Q: What surface does this nanobody cover on its target, a BlaI/MecI/CopY family transcriptional regulator from Gammaproteobacteria?

Target: MQLTNPELEILKLLWKEQPLTAKEIHTQLSGTVNWSYSSTRKTLERMGEKKLVSISLQENKNIYATKVSKVATLAKFAQDFAKRVLEIDGPIPAAMFTGSQILEKEEVEELEQLLNNAKRKKQSQ

Starting nanobody: EVQLVESGGGLVQTGDSLRLSCAASGSDISRYTAAWFRQAPGKQRELVARVSKDGKPYYADFAKVRFTISRDTAKQTVYLQMSSLRPEDTAVYYCAVFTSSGPYWGQGTQVTVSS

The two are predicted to dock like this:
Amino acid sequence: MQLTNPELEILKLLWKEQPLTAKEIHTQLSGTVNWSYSSTRKTLERMGEKKLVSISLQENKNIYATKVSKVATLAKFAQDFAKRVLEIDGPIPAAMFTGSQILEKEEVEELEQLLNNAKRKKQSQ
Amino acid sequence: EVQLVESGGGLVQTGDSLRLSCAASGSDISRYTAAWFRQAPGKQRELVARVSKDGKPYYADFAKVRFTISRDTAKQTVYLQMSSLRPEDTAVYYCAVFTSSGPYWGQGTQVTVSS
């Protein structure tokens, strides 16, 4: 599934703190993206249709949480970058992720396992 | 990865109290927002209360006075203390933990409040 830059920014915000209302999401995005509240709501509606977020109620307002895993999503981006841009066909080393502001130690370990498992599965099939 | 097991629901009378428990395993839930939602028949699932990782609670207006959310990090358990229950509180109550892998939900516990 293809993610736009705004969709990724919303996911990164939700992975850090969720669930949130559209207004809370927009307020936190205003330092990162320069777009209107209506653009934020429209993007969230599209993300719901793409099954990137789940929607529940908070007092007549929607609240949003992710439906896609942070680690799985980031693994896909890392694989695409490594393969297509760097032409790396081997495992991606943990050192690539150790300076991350968004990944915890346990998430780095999980990310490495996903990247290694994808390679092992491809080799066995 | 996180498993949630709810308990404490049942049939009670108007004005009674109940304490719901949600035991978590598989991850340290203190790092994430934990919440209770409810769903009455024919209605959308709605937030009752949530507690952020820093311990700050938020309550829906209907719950603000009568319900208390809390968390025991040593036991990895989330609680909802419900007081002064009313028939309109009748619903299935769900525990949720919002991790970076996505939300995890319990299977729900029925709360029925008779007049």

A: It covers the strands and loops from S54 to S69 of the target, the loop holding Q18 and P19, and nearby helices. Both its CDR loops and its framework take part. Numbering is sequential along each chain, with no antibody scheme. All structures and outcomes here are computed, and only experiments could confirm them.

Q: Each round makes a replacement in the baseline, the best design so far. What does S to N at position 52 do?

A: It ranks about the same, so the baseline stays. Binder S52, in CDR2, has no lasting contact with the target, and asparagine only grazes target E17.

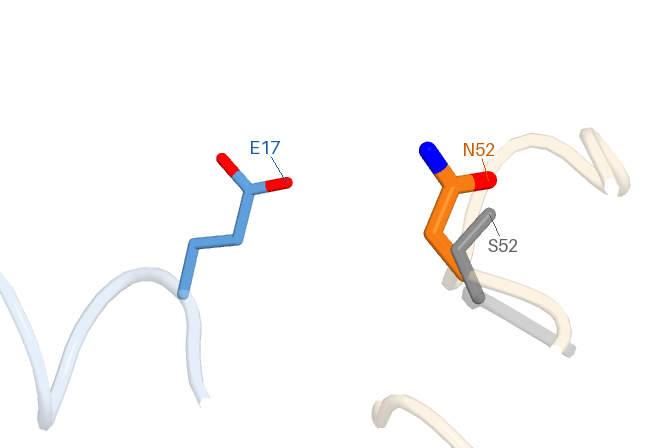
S to N at position 52 near target E17, with the old side chain gray, the new one orange and target residues blue. Throughout, dashed lines are the polar contacts of just the one model drawn; the text goes by what most predictions agree on, which may be fewer bonds.

Q: What about P to E at position 103?

A: Predicted affinity rises, and this becomes the baseline. The CDR3 proline rests against target A65, whereas glutamate hydrogen-bonds to target S54. That polar pairing seems to outweigh losses elsewhere: the backbone hydrogen bond from binder R45 to target L57, and the salt bridge from binder R50 to target E24.

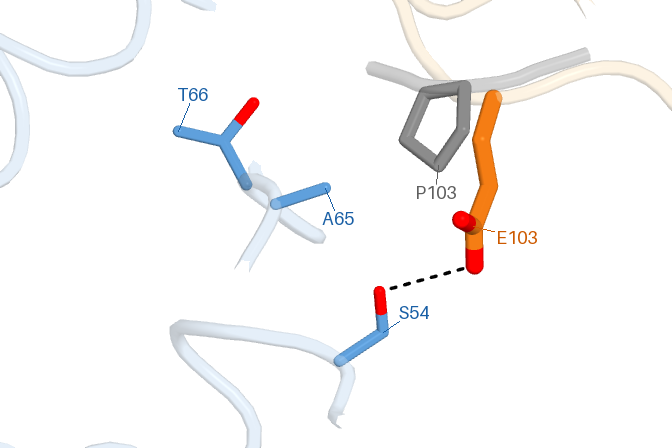
P to E at position 103, with target S54, A65 and T66.

Q: And S to L at position 101?

A: It is a much poorer predicted binder and is dropped. This CDR3 serine brushes target S69, and leucine merely brushes S69 and E110. Binder R45 regains its backbone bond, but binder R31 loses its salt bridge to target E104. A greasy side chain may be ill suited to such polar neighbours.

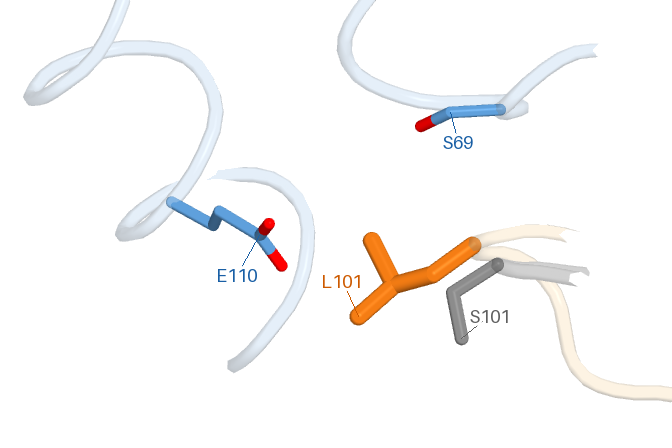
S to L at position 101, with target S69 and E110.

Q: How does R to N at position 50 fare?

A: It ranks lower, so arginine stays. From CDR2, the arginine lies against target P19 and hydrogen-bonds to target Q58. Asparagine keeps neither contact, probably because it is too short.

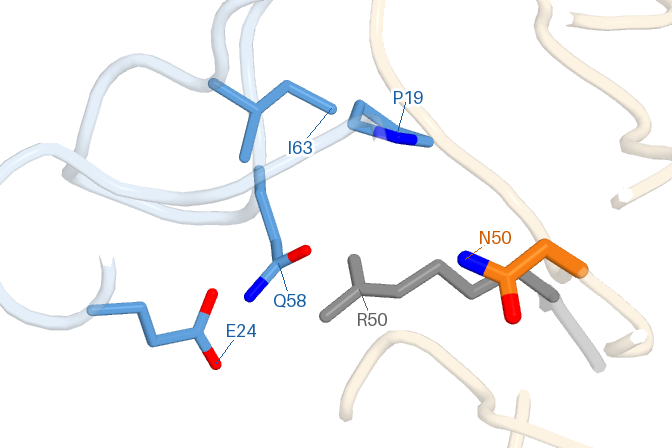
R to N at position 50, with target P19, E24, Q58 and I63.

Q: What comes of P to T at position 57?

A: Predicted affinity is essentially unchanged, and the baseline stands. Neither side chain at this CDR2 position engages the target, which fits the neutral result.

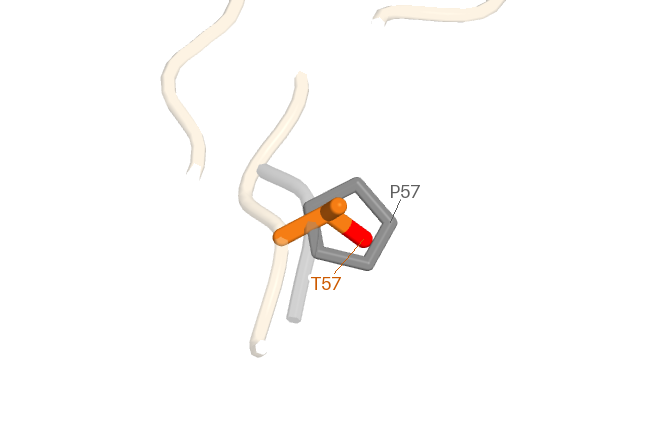
P to T at position 57, with no target residue close enough to draw.

Q: And K to W at position 53?

A: The design is predicted to bind more weakly and is set aside. The CDR2 lysine skims target K16, while tryptophan finds no stable partner. Binder R50 regains target E24 but loses target Q58, and binder R31 loses target E104. The bulky ring may shift how the nanobody sits.

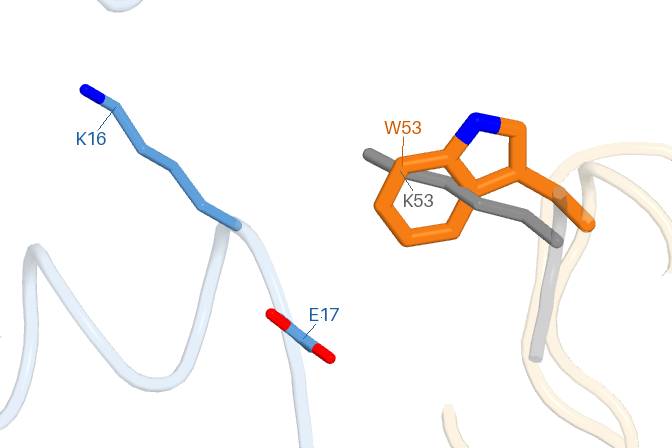
K to W at position 53, with target K16 and E17.

Q: What happens with S to R at position 101?

A: This is a better predicted binder and becomes the baseline. Where serine only brushes target S69, arginine forms a salt bridge with target E110. Given the leucine result, the gain probably needs positive charge as well as reach.

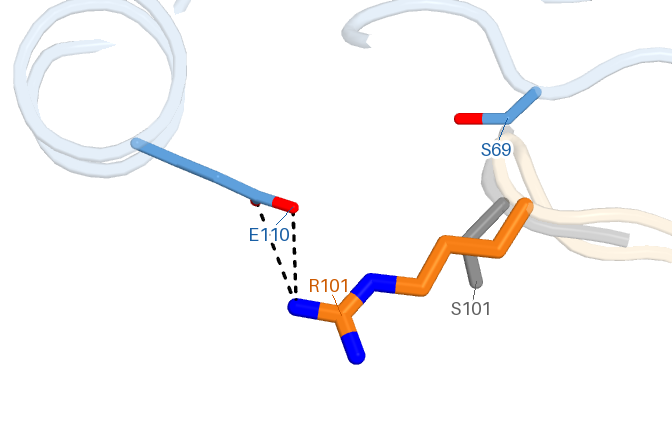
S to R at position 101, with target S69 and E110.

Q: How about T to E at position 99?

A: Predicted affinity falls, so threonine is kept. The backbone of this CDR3 residue hydrogen-bonds to target Q18, but glutamate leaves only glancing contact with Q18 and T66. The salt bridge from binder R101 to target E110 also disappears, suggesting a disturbed loop.

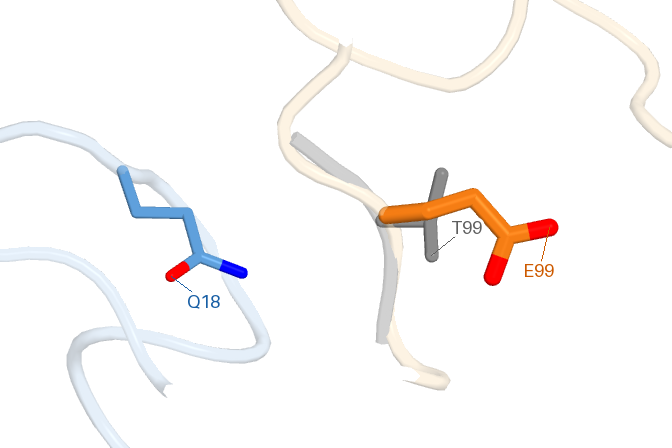
T to E at position 99, with target Q18.

Q: What does Y to S at position 58 do?

A: It ranks far lower and is discarded. The CDR2 tyrosine both leans on target Q58 and hydrogen-bonds to it. Serine has a hydroxyl too, but apparently lacks the reach. Binder R50 also loses its bond to Q58, and a new contact between binder L47 and target I63 does not compensate.

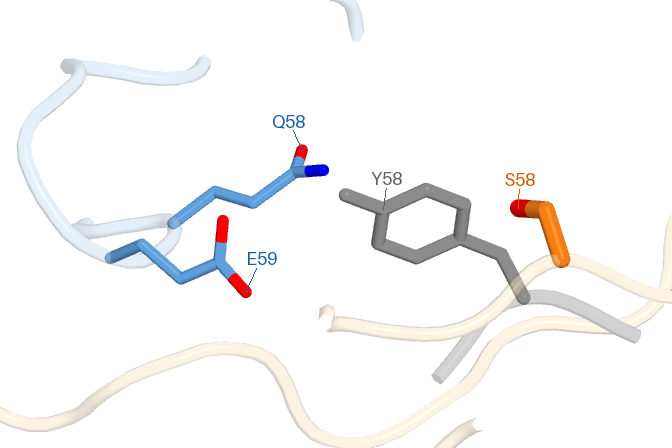
Y to S at position 58, with target Q58 and E59.

Q: And R to K at position 50?

A: Predicted affinity holds about level, and arginine remains. Lysine trades arginine's contacts with target P19 and Q58 for a hydrogen bond to the P19 backbone. Taken with asparagine, this suggests that a long, positive side chain matters more than the exact bond.

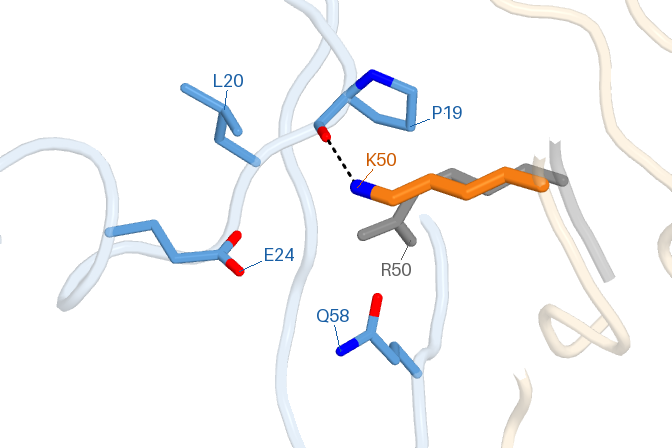
R to K at position 50, with target P19, L20, E24 and Q58.

Q: What about T to I at position 33?

A: Predicted affinity is far lower, and the replacement is dropped. The CDR1 threonine hydrogen-bonds to the backbone of target Q18 and nestles against P19. With isoleucine, the complex cannot be modelled reliably, so its contacts are unknown. The missing hydroxyl and added bulk are plausible causes.

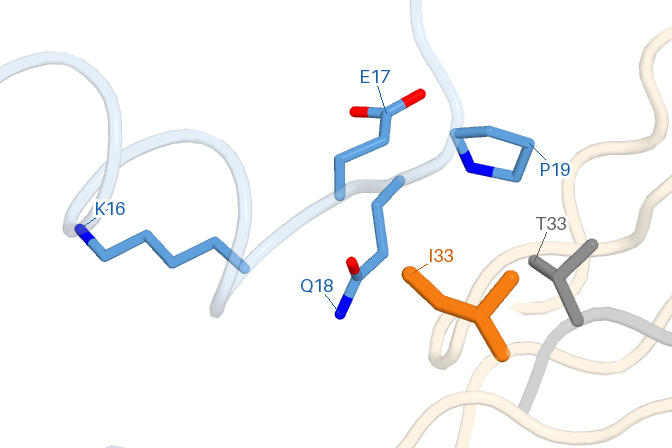
T to I at position 33, with target K16, E17, Q18 and P19.

Q: How does S to G at position 100 fare?

A: It is a poorer predicted binder, leaving the baseline as it is. This CDR3 serine sits against target K70, and their backbones share a hydrogen bond. Glycine keeps the bond but loses the packing, and it may also loosen the loop.

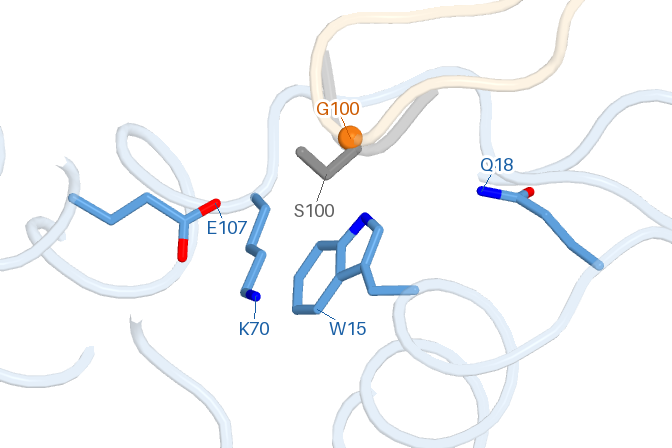
S to G at position 100, with target W15, Q18, K70 and E107.

Q: And F to T at position 98?

A: The design ranks much lower, so phenylalanine stays. Its ring, in CDR3, presses against target Q18, P19 and A65. With threonine, the nanobody's placement is too uncertain to interpret. A small polar side chain probably cannot fill the ring's space.

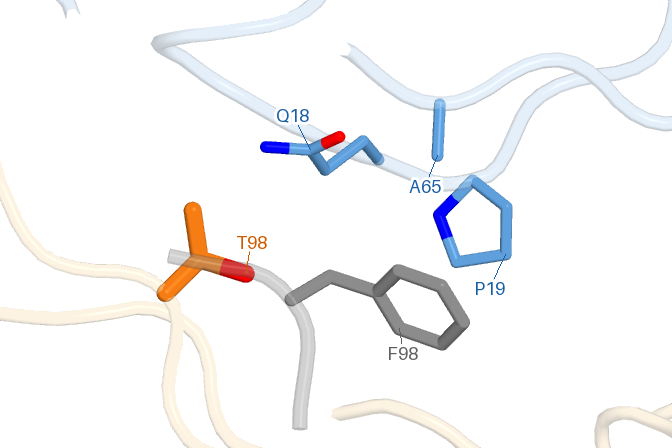
F to T at position 98, with target Q18, P19 and A65.

Q: What comes of T to N at position 99?

A: It is predicted to bind more weakly and is not kept. The backbone bond to target Q18 survives, but surrounding contacts shift. Binder R31 loses target E104, T33 loses its bond to target Q18, and F37 leaves target I63. Binder R50, S100 and R101 gain contacts with target E24, W15 and S69, respectively. Since glutamate also ranks lower, threonine's branched shape may help position the loop.

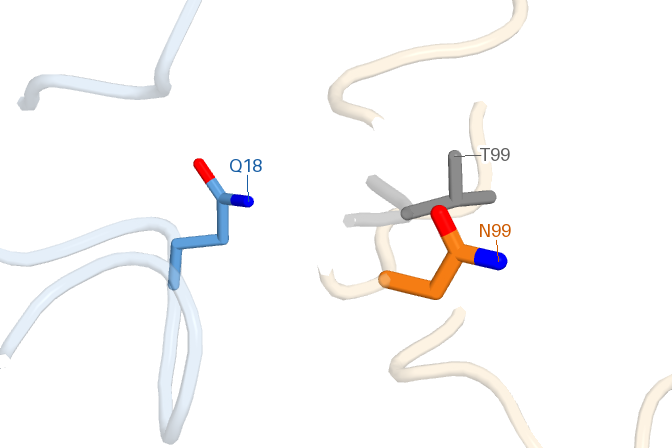
T to N at position 99, with target Q18.

Q: What does Y to H at position 58 do?

A: Predicted affinity falls sharply, and tyrosine is retained. Histidine keeps neither the packing nor the hydrogen bond with target Q58, and gains for binder R50 at target P19 and E24, and for binder S100 at target W15, do not compensate. Neither a smaller ring nor a short hydroxyl seems able to stand in for tyrosine.

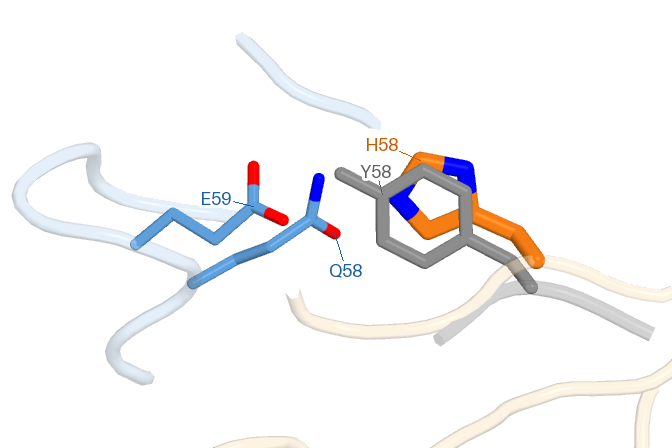
Y to H at position 58, with target Q58 and E59.

Q: How about S to R at position 100?

A: It ranks about level, so the baseline is unchanged. Arginine keeps serine's contacts with target K70, lies against W15 and bonds to its backbone, and forms salt bridges with E104 and E107. Its positive charge is also close to that of K70, which may offset those gains.

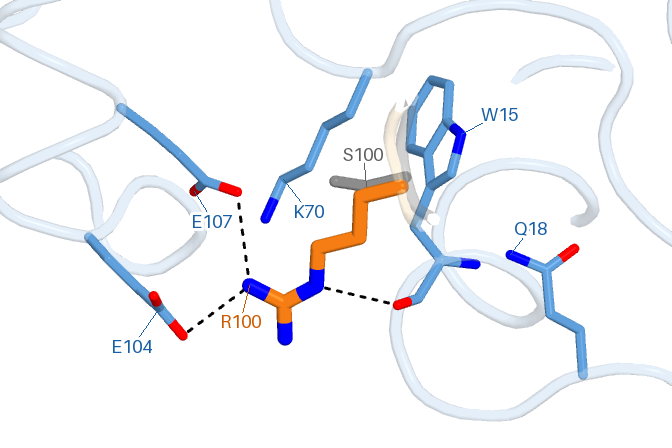
S to R at position 100, with target W15, Q18, K70, E104 and E107.

Q: And S to T at position 100?

A: Predicted affinity is higher, and this becomes the baseline. Threonine preserves the packing and backbone bond with target K70 and adds contact with target W15. Its extra methyl group plausibly improves the fit without arginine's charge repulsion.

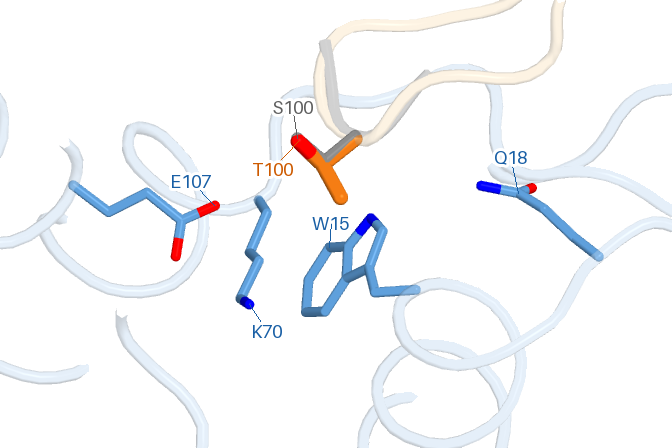
S to T at position 100, with target W15, Q18, K70 and E107.

Q: Which design is best overall?

A: It is the one carrying P to E at position 103, S to R at position 101 and S to T at position 100, all in CDR3. It ranks far higher than the start, with a confidently predicted interface.

Final nanobody: EVQLVESGGGLVQTGDSLRLSCAASGSDISRYTAAWFRQAPGKQRELVARVSKDGKPYYADFAKVRFTISRDTAKQTVYLQMSSLRPEDTAVYYCAVFTTRGEYWGQGTQVTVSS

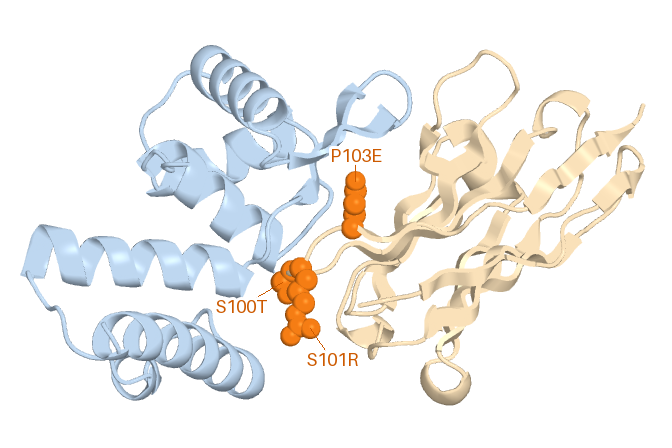
The final complex, with the target pale blue, the binder pale orange and side chains that differ from the start as orange spheres.

Q: What does this target want from a binder?

A: The predictions favor a core of binder T33 and F98 against target Q18 and P19, with binder Y58 against target Q58 and a long, positive residue at position 50. In CDR3, they favor threonine at 99, a compact threonine at 100 against target W15 and K70, arginine at 101 for target E110, and glutamate at 103 for target S54. Binder R31 pairs with target E104, and framework residues including F37 and L47 cover the target's strands, though those positions are untested.

Positions 52 and 57 tolerate the replacements tried but gain nothing. The predictions argue against shrinking the aromatics at 58 and 98, a short side chain at 50, glutamate or asparagine at 99, glycine at 100, and the hydrophobic residues tried at 33, 53 and 101.